# Nanobody swaps against the transcriptional activator RhaR

The target was RhaR, a helix-turn-helix transcriptional activator from Bacteroidota, or possibly one domain of it.

Target sequence: MSTGQLEIAENSPDKYLLEKMMKIVQLRYSDPLFNVSVFIEELGISRSLLHKKLQSLVGQSAGRFIRNYRLNKAKEIISIHPGMNISEVAYSVGFNDPKYFTRCFTKRYGVAPSVYSLNLHES

The binder was a 115-residue nanobody (VHH).

Starting sequence: EVQLVESGGGLVQTGDSLRLSCAASGSLSSYNFMAWFRQAPGKQRELVARVTSYGNTDYADFAKVRFTISRDTAKQTVYLQMSSLRPEDTAVYYCAVFIGGRPYWGQGTQVTVSS

Predicted complex (target, then binder):
């Protein structure tokens, strides 16, 4: 058996679940009404199972997983679309409060989104 | 590629009502939300209201009482009903659709509210 890929690929329920989780989040992250409850409903699993699997697979609660996904996408959007103001970036990744977005982004990346954008494109 | 066609802007008096329309052409089989934004002179463009592809609505605080967003799914059209208009509502109103996190903008329609 090659170096762990076959173990992962051998019809593992965890691999299937992870792929479904990532597909749902990729499709829904920018929807401001997408949250842990909607995520659970679309997965067709219990809240406790989702929490257990996310902790074991990525070390995050479900809420933090969604938020961190959105923040990673915000970094990407800032890189690609320098003409978007920061409130538009926040809305595009599923936040409904640009001030909360700015606080979360700053806490995660150490710089405000506007400073990040300036350093990347114009500093 | 999606294109947005806006209509319904104009000059009105304080207290009047106005209905903006935005029709989307092209493929909208998968989108996050449609929205109205506005931009007053010298200000940044700000969200007014949005409606998700599932029909749920979200409003800016200033819009919650006086404005209603709605959609006609069969026509791929979103509306903004504005009531009790005030001079502070004077702005260019932009329709947008967000697809994969990226906004696509209409050209904007001017709303001017005189005393």
């Amino acid at each position: 058996m090659s170096t762990g890929q076959l173990e992962i690929a051998e019809n593992s329920p965890d691999k299937y679940l992870l792929e479904k989780m990532m597909k749902i989040v990729q499709l829904r992250y920018s929807d401001p009404l997408f949250n842990v409850s909607v995520f659970i409903e679309e997965l067709g699993i219990s809240r406790s199972l989702l929490h257990k699997k996310l902790q074991s697979l990525v070390g995050q609660s479900a809420g933090r997983f969604i938020r961190n996904y959105r923040l990673n996408k915000a970094k990407e959007i800032i890189s690609i679309h320098p003409g978007m103001n920061i409130s538009e970036v926040a809305y595009s990744v599923g936040f409904n409060d640009p001030k909360y977005f700015t606080r979360c982004f700053t806490k995660r990346y150490g710089v405000a989104p506007s400073v990040y954008s300036l350093n990347l494109h114009e500093s | 590629e999606v294109q947005l066609v806006e209509s319904g802007g104009g000059l009105v008096q304080t207290g009047d009502s106005l209905r903006l329309s935005c029709a989307a052409s092209g493929s909208l089989s998968s989108y996050n939300f449609m929205a109205w934004f506005r931009q007053a002179p010298g200000k940044q463009r700000e969200l007014v209201a949005r409606v998700t592809s599932y029909g749920n609505t979200d409003y800016a605080d200033f819009a919650k009482v006086r404005f209603t967003i709605s959609r006609d799914t069969a026509k791929q059209t979103v509306y903004l009903q504005m009531s009790s208009l005030r001079p502070e509502d004077t702005a260019v109103y932009y329709c947008a659709v967000f697809i994969g996190g990226r906004p696509y903008w209409g050209q904007g329609t001017q709303v001017t509210v005189s005393s």

The site on the target ran from L27 to L33 and took in I77, H81, M84, E88, Y91, S92 and G94 to N96, a mixture of helices and loops. Numbering is sequential along each chain and follows no antibody scheme.

Nothing here was made or assayed, and all structures and effects on binding are predictions. Each mutant carried one swap in the binder and was compared with the incumbent, the best design up to that point.

## 1. G101Y

G101Y, in CDR3, was predicted to be very harmful. The glycine had only grazed target I77 and S92, and with tyrosine there the nanobody could not be placed confidently. The ring may have lacked room, or the loop may have needed glycine's backbone freedom.

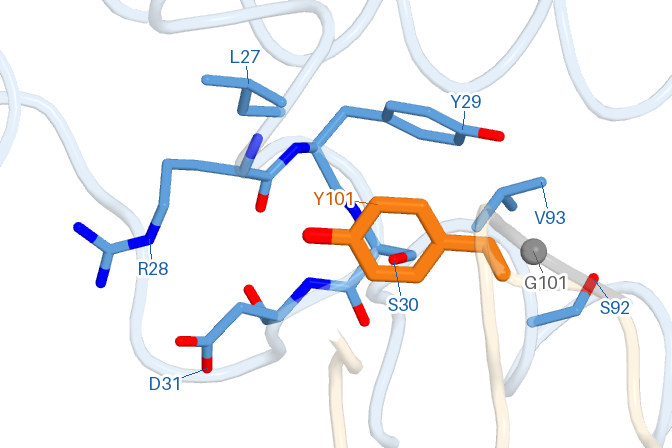
G101Y laid onto the earlier design's pose near target L27 to D31, S92 and V93, with the old side chain gray, the new one orange and target residues blue. In every panel, a dashed line is a polar contact in that particular model; the text goes by what most predictions agree on, which may be fewer bonds.

## 2. R50Y

The CDR2 swap R50Y was also predicted to be strongly harmful. Arginine had rested against target P32 and hydrogen-bonded to the backbone of target F95. The mutant had no reliable pose, plausibly because a rigid, neutral ring could not reproduce arginine's reach and bonding geometry.

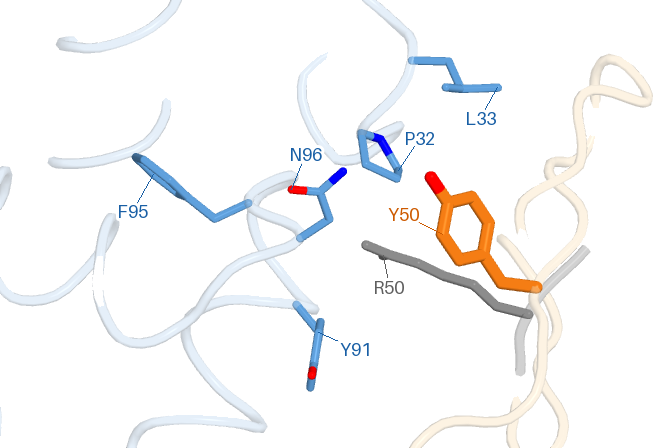
R50Y with target P32, L33, Y91, F95 and N96.

## 3. F33L

In CDR1, F33L came out as very harmful in the prediction. Phenylalanine had lain against target Y91, whereas the leucine mutant found no convincing binding mode. Leucine is hydrophobic too, so the loss suggested that the flat aromatic shape mattered.

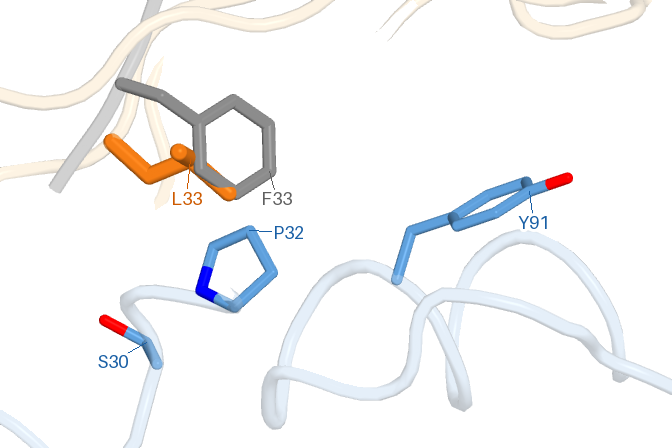
F33L with target S30, P32 and Y91.

## 4. T57V

T57V, in CDR2, was predicted to be helpful, and this mutant became the incumbent. Threonine had made no lasting contact with the target, while valine brushed target L33. Trading a hydroxyl for a methyl may have suited that nonpolar neighbour, but so faint a contact did not fully explain the gain.

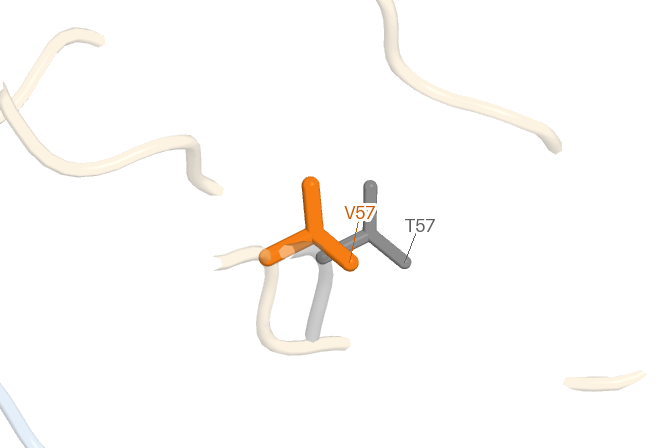
T57V, with no target residue close enough to be drawn.

## 5. G101E

On the T57V background, G101E was predicted to be severely harmful. Glycine had sat lightly against target I77, M84 and S92, and glutamate left the pose uncertain. Since this charged side chain fared as poorly as tyrosine, crowding or backbone strain seemed likelier than charge alone.

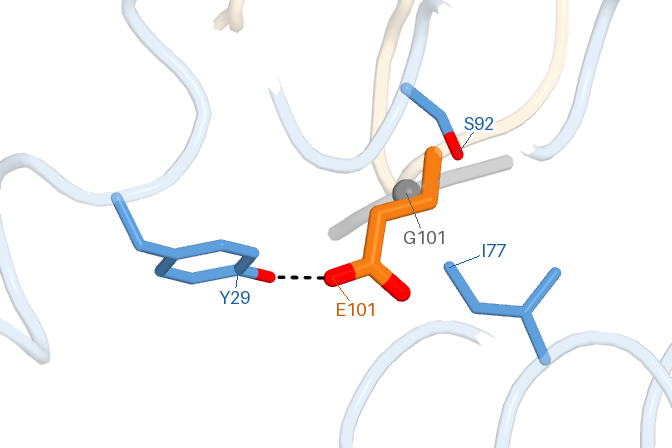
G101E with target Y29, I77 and S92.

## 6. D58S

The prediction for D58S, in CDR2, was that it would be helpful, and the incumbent became T57V/D58S. Aspartate had pressed on target P32, whereas serine only skimmed target P32 and N96. Meanwhile, binder R50 gained a hydrogen bond to target N96. The smaller side chain may have given the arginine room to make it.

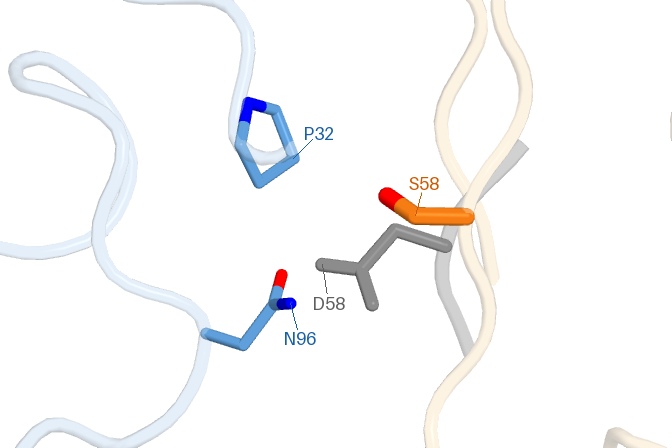
D58S with target P32 and N96.

## 7. N32L

N32L, in CDR1, was predicted to be highly harmful. Asparagine had packed against target S30, and with leucine no dependable complex emerged. The two are similar in size, so the polarity or flat shape of the amide probably suited its place beside the serine.

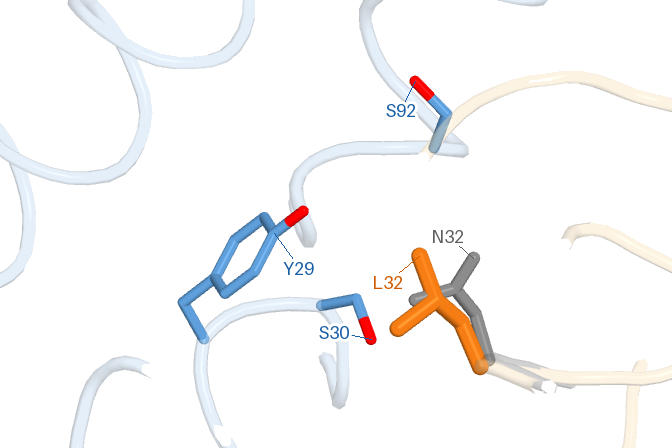
N32L with target Y29, S30 and S92.

## 8. G101M

With G101M, the predicted effect was again very harmful. Glycine's light contacts with target I77, M84 and S92 gave way to an unresolved pose. Flexible, nonpolar methionine might have matched target I77 and M84 chemically, so the result strengthened the inference that this position had little tolerance for a side chain.

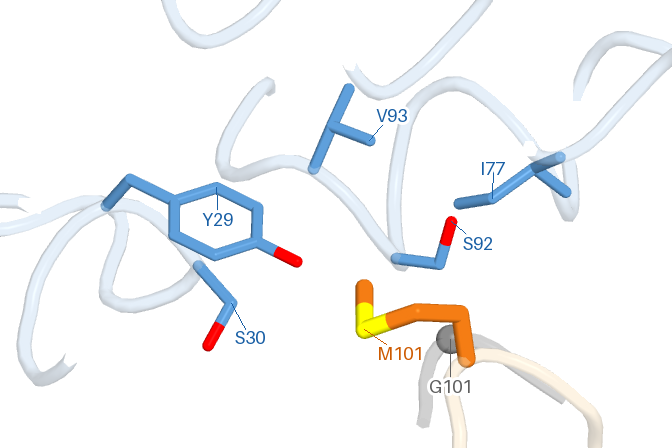
G101M with target Y29, S30, I77, S92 and V93.

## 9. N32T

N32T was predicted to be harmful, though less so than N32L. Threonine kept asparagine's contact with target S30, and the backbone of binder G100 gained a hydrogen bond to target H81. These contacts did not account for the decline. A polar residue was perhaps easier to accommodate than leucine, with the amide still the better fit.

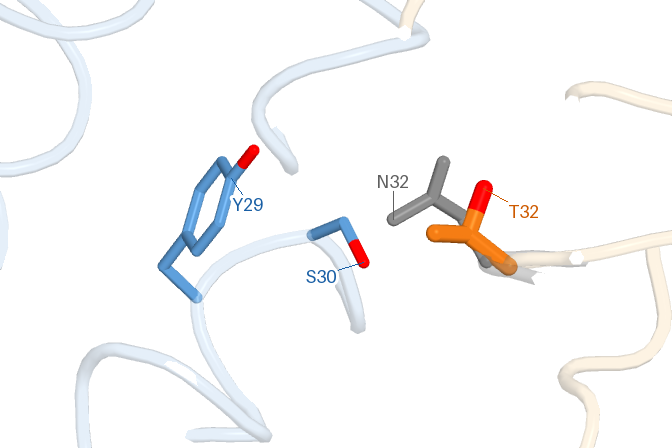
N32T with target Y29 and S30.

## 10. F33Y

Adding a hydroxyl through F33Y was predicted to be very harmful. Phenylalanine had nestled against target Y91 and S92, but the tyrosine mutant could not be positioned with confidence. Taken with F33L, this suggested a snug space that favored an aromatic ring and could not take a polar tip.

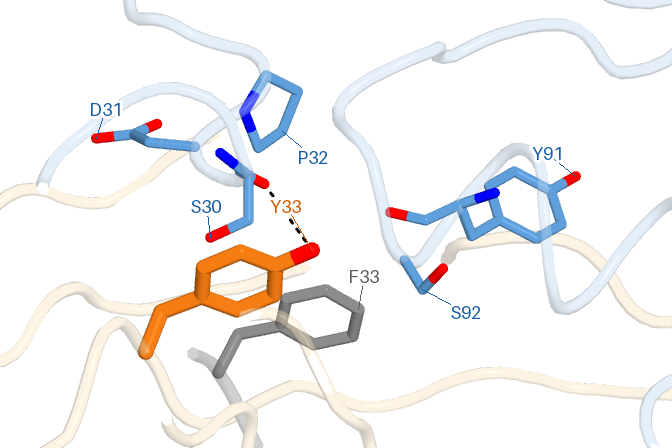
F33Y with target S30, D31, P32, Y91 and S92.

## 11. N56W

N56W, in CDR2, was strongly harmful according to the prediction. Asparagine had hydrogen-bonded to target D31 and leaned on target D31 and L33. No trustworthy pose remained with tryptophan, whose bulky ring system probably could not fit while presenting a donor to the aspartate.

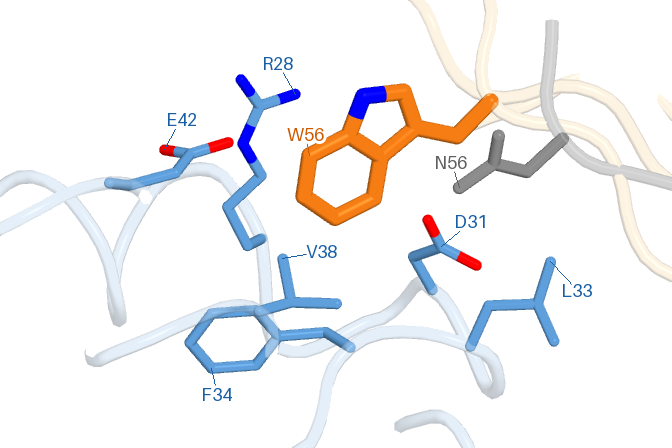
N56W with target R28, D31, L33, F34, V38 and E42.

## 12. R50K

R50K kept the positive charge but was predicted to be severely harmful. In the incumbent, arginine lay against target P32 and Y91 and hydrogen-bonded to target N96 and the backbone of target Y91 and F95. Lysine gave no settled binding mode. Its single amine probably could not span the acceptors reached by arginine's broad guanidinium group.

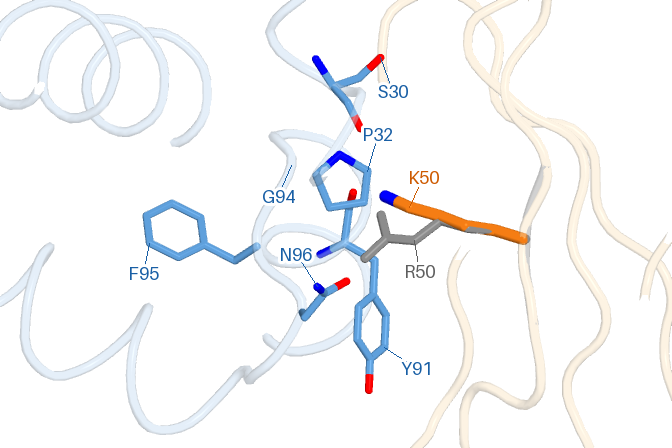
R50K laid onto the earlier design's pose, with target S30, P32, Y91 and G94 to N96.

## 13. S58N

S58N was predicted to be very harmful. Serine had grazed target P32 and N96, while asparagine grazed only N96, too small a change to explain so large a drop. Asparagine is about the size of the original aspartate, which hinted that serine's advantage lay in being small and not simply in being neutral.

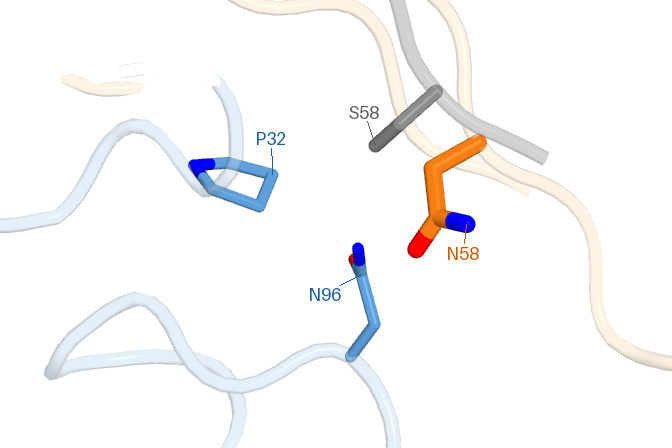
S58N with target P32 and N96.

## 14. T52N

Elsewhere in CDR2, T52N had a strongly harmful predicted effect. Threonine had sat against target D31, and the asparagine mutant had no credible placement. Although an amide can hydrogen-bond to aspartate, threonine's compact, branched shape may have mattered more here.

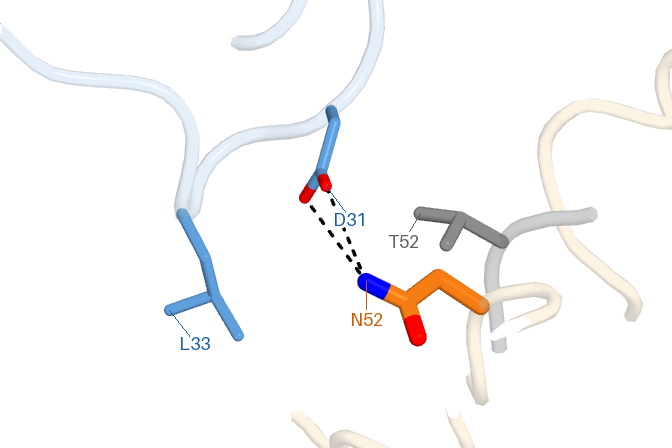
T52N with target D31 and L33.

## 15. G100L

G100L, in CDR3, was predicted to be harmful. Glycine and leucine each made only a glancing contact with target H81, so the added hydrophobic surface found no real partner. The contacts left the loss unexplained, though leucine may have restricted the loop.

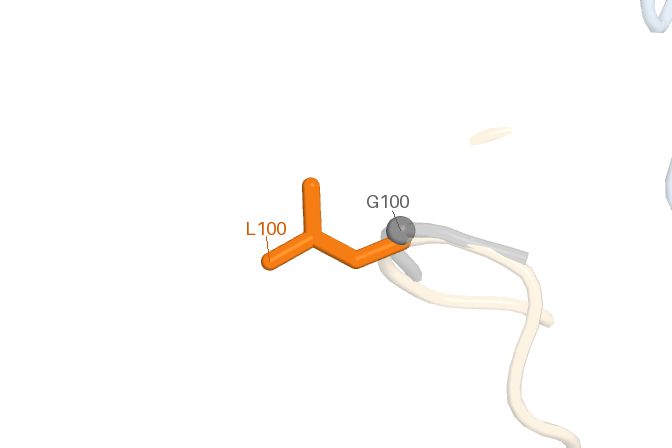
G100L, with no target residue near enough to be drawn.

## 16. N56S

N56S was predicted to be helpful, making N56S/T57V/D58S the incumbent. Serine kept the hydrogen bond to target D31 but gave up asparagine's packing against target D31 and L33. Binder R50 also gained a hydrogen bond to the backbone of target S30. A shorter donor may have let CDR2 settle more closely, which would also fit the result with bulky tryptophan.

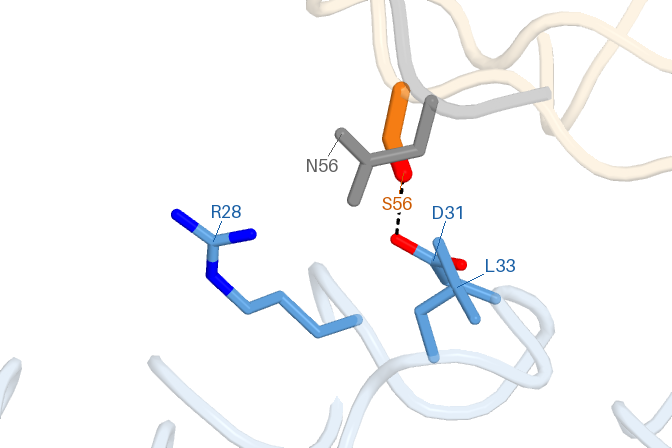
N56S with target R28, D31 and L33.

## 17. R50F

For R50F, the predicted outcome was very harmful. Besides resting on target P32, arginine now hydrogen-bonded to target N96 and the backbone of target S30, Y91 and F95. Phenylalanine's side chain can make none of those bonds, and the pose became unreliable. Together with the tyrosine and lysine mutants, this pointed to a need for the guanidinium group itself.

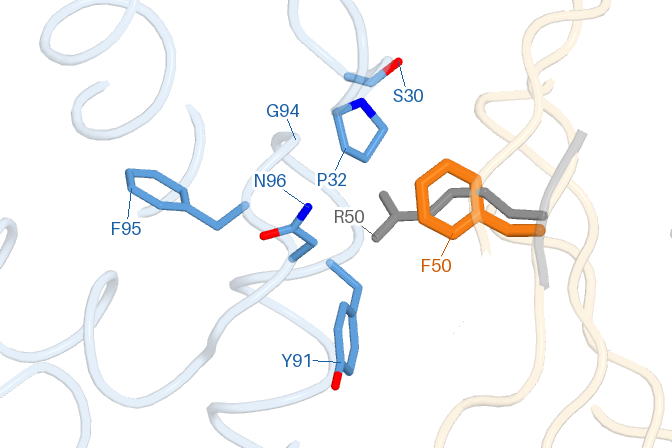
R50F with target S30, P32, Y91 and G94 to N96.

## 18. F98Y

The CDR3 swap F98Y was predicted to be harmful. Tyrosine lay against target S92 as phenylalanine had, but the binder's framework residue W105 lost its contact with target E88. The extra hydroxyl may have nudged this edge of the interface out of place.

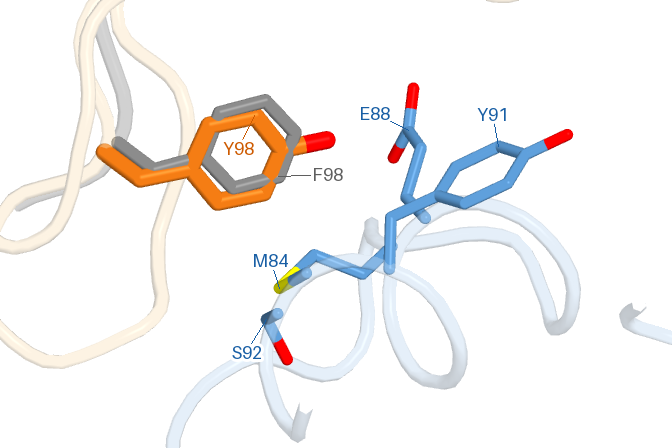
F98Y with target M84, E88, Y91 and S92.

## 19. F98I

F98I was predicted to be highly harmful, more so than F98Y. Isoleucine only brushed target S92, where phenylalanine had packed. Binder N32 gained a hydrogen bond to target S30, but binder R50 lost its bond to that residue's backbone, and binder Y54 lost both its hydrogen bond and its packing with target D31. These distant changes suggested that the ring had helped set the angle of the whole nanobody.

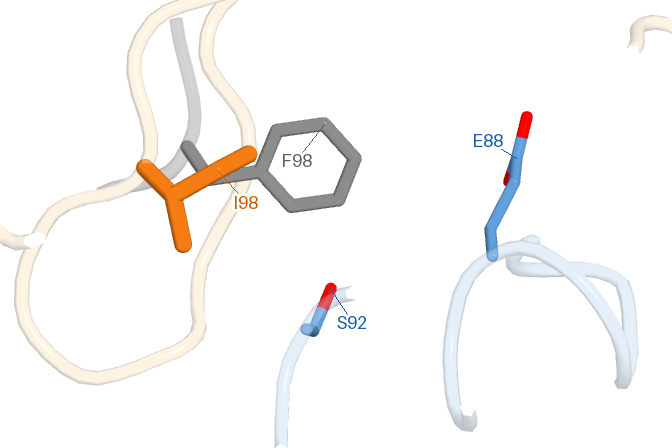
F98I with target E88 and S92.

## The resulting design

The best design overall was N56S/T57V/D58S, with three adjacent swaps in CDR2. It was predicted to bind far better than the starting nanobody, and its modelled interface was confident.

Final sequence: EVQLVESGGGLVQTGDSLRLSCAASGSLSSYNFMAWFRQAPGKQRELVARVTSYGSVSYADFAKVRFTISRDTAKQTVYLQMSSLRPEDTAVYYCAVFIGGRPYWGQGTQVTVSS

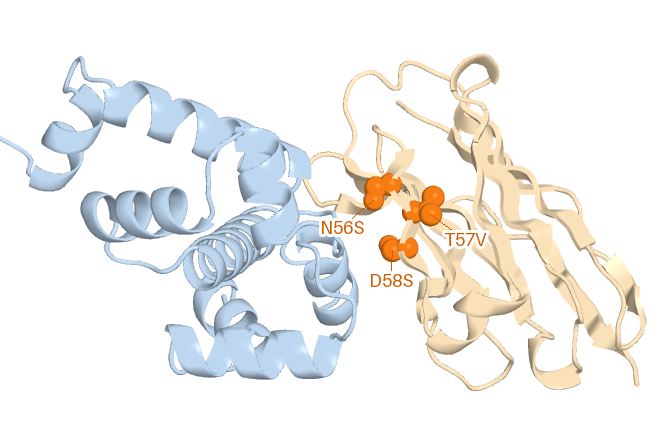
The whole final complex, with the target pale blue, the binder pale orange and the side chains that differ from the start as orange spheres.

## What the target wants from a binder

Above all, the predictions favored arginine at binder position 50, lying against target P32 and hydrogen-bonding to target N96 and the backbone of target S30, Y91 and F95. Neither lysine nor an aromatic ring could stand in for it. Nearby in the binder, they favored small polar residues: serine at 56 to bond with target D31, serine at 58, and threonine at 52. Valine was preferred to threonine at 57.

The predictions also favored phenylalanine at binder position 33, against target S30, Y91 and S92, and at 98, against target S92. Asparagine was the best residue tried at 32, beside target S30.

Other binder residues contributed to the modelled interface but were never varied. F37 and L47 met target Y91, and Y54 met target L27, R28 and D31. R102, P103 and W105 lay against target H81, M84 and E88 respectively.

The swaps to avoid, on these predictions, were tyrosine or an aliphatic residue in place of F33 or F98, larger side chains at binder positions 52, 56 and 58, and bulk in place of the CDR3 glycines, especially G101.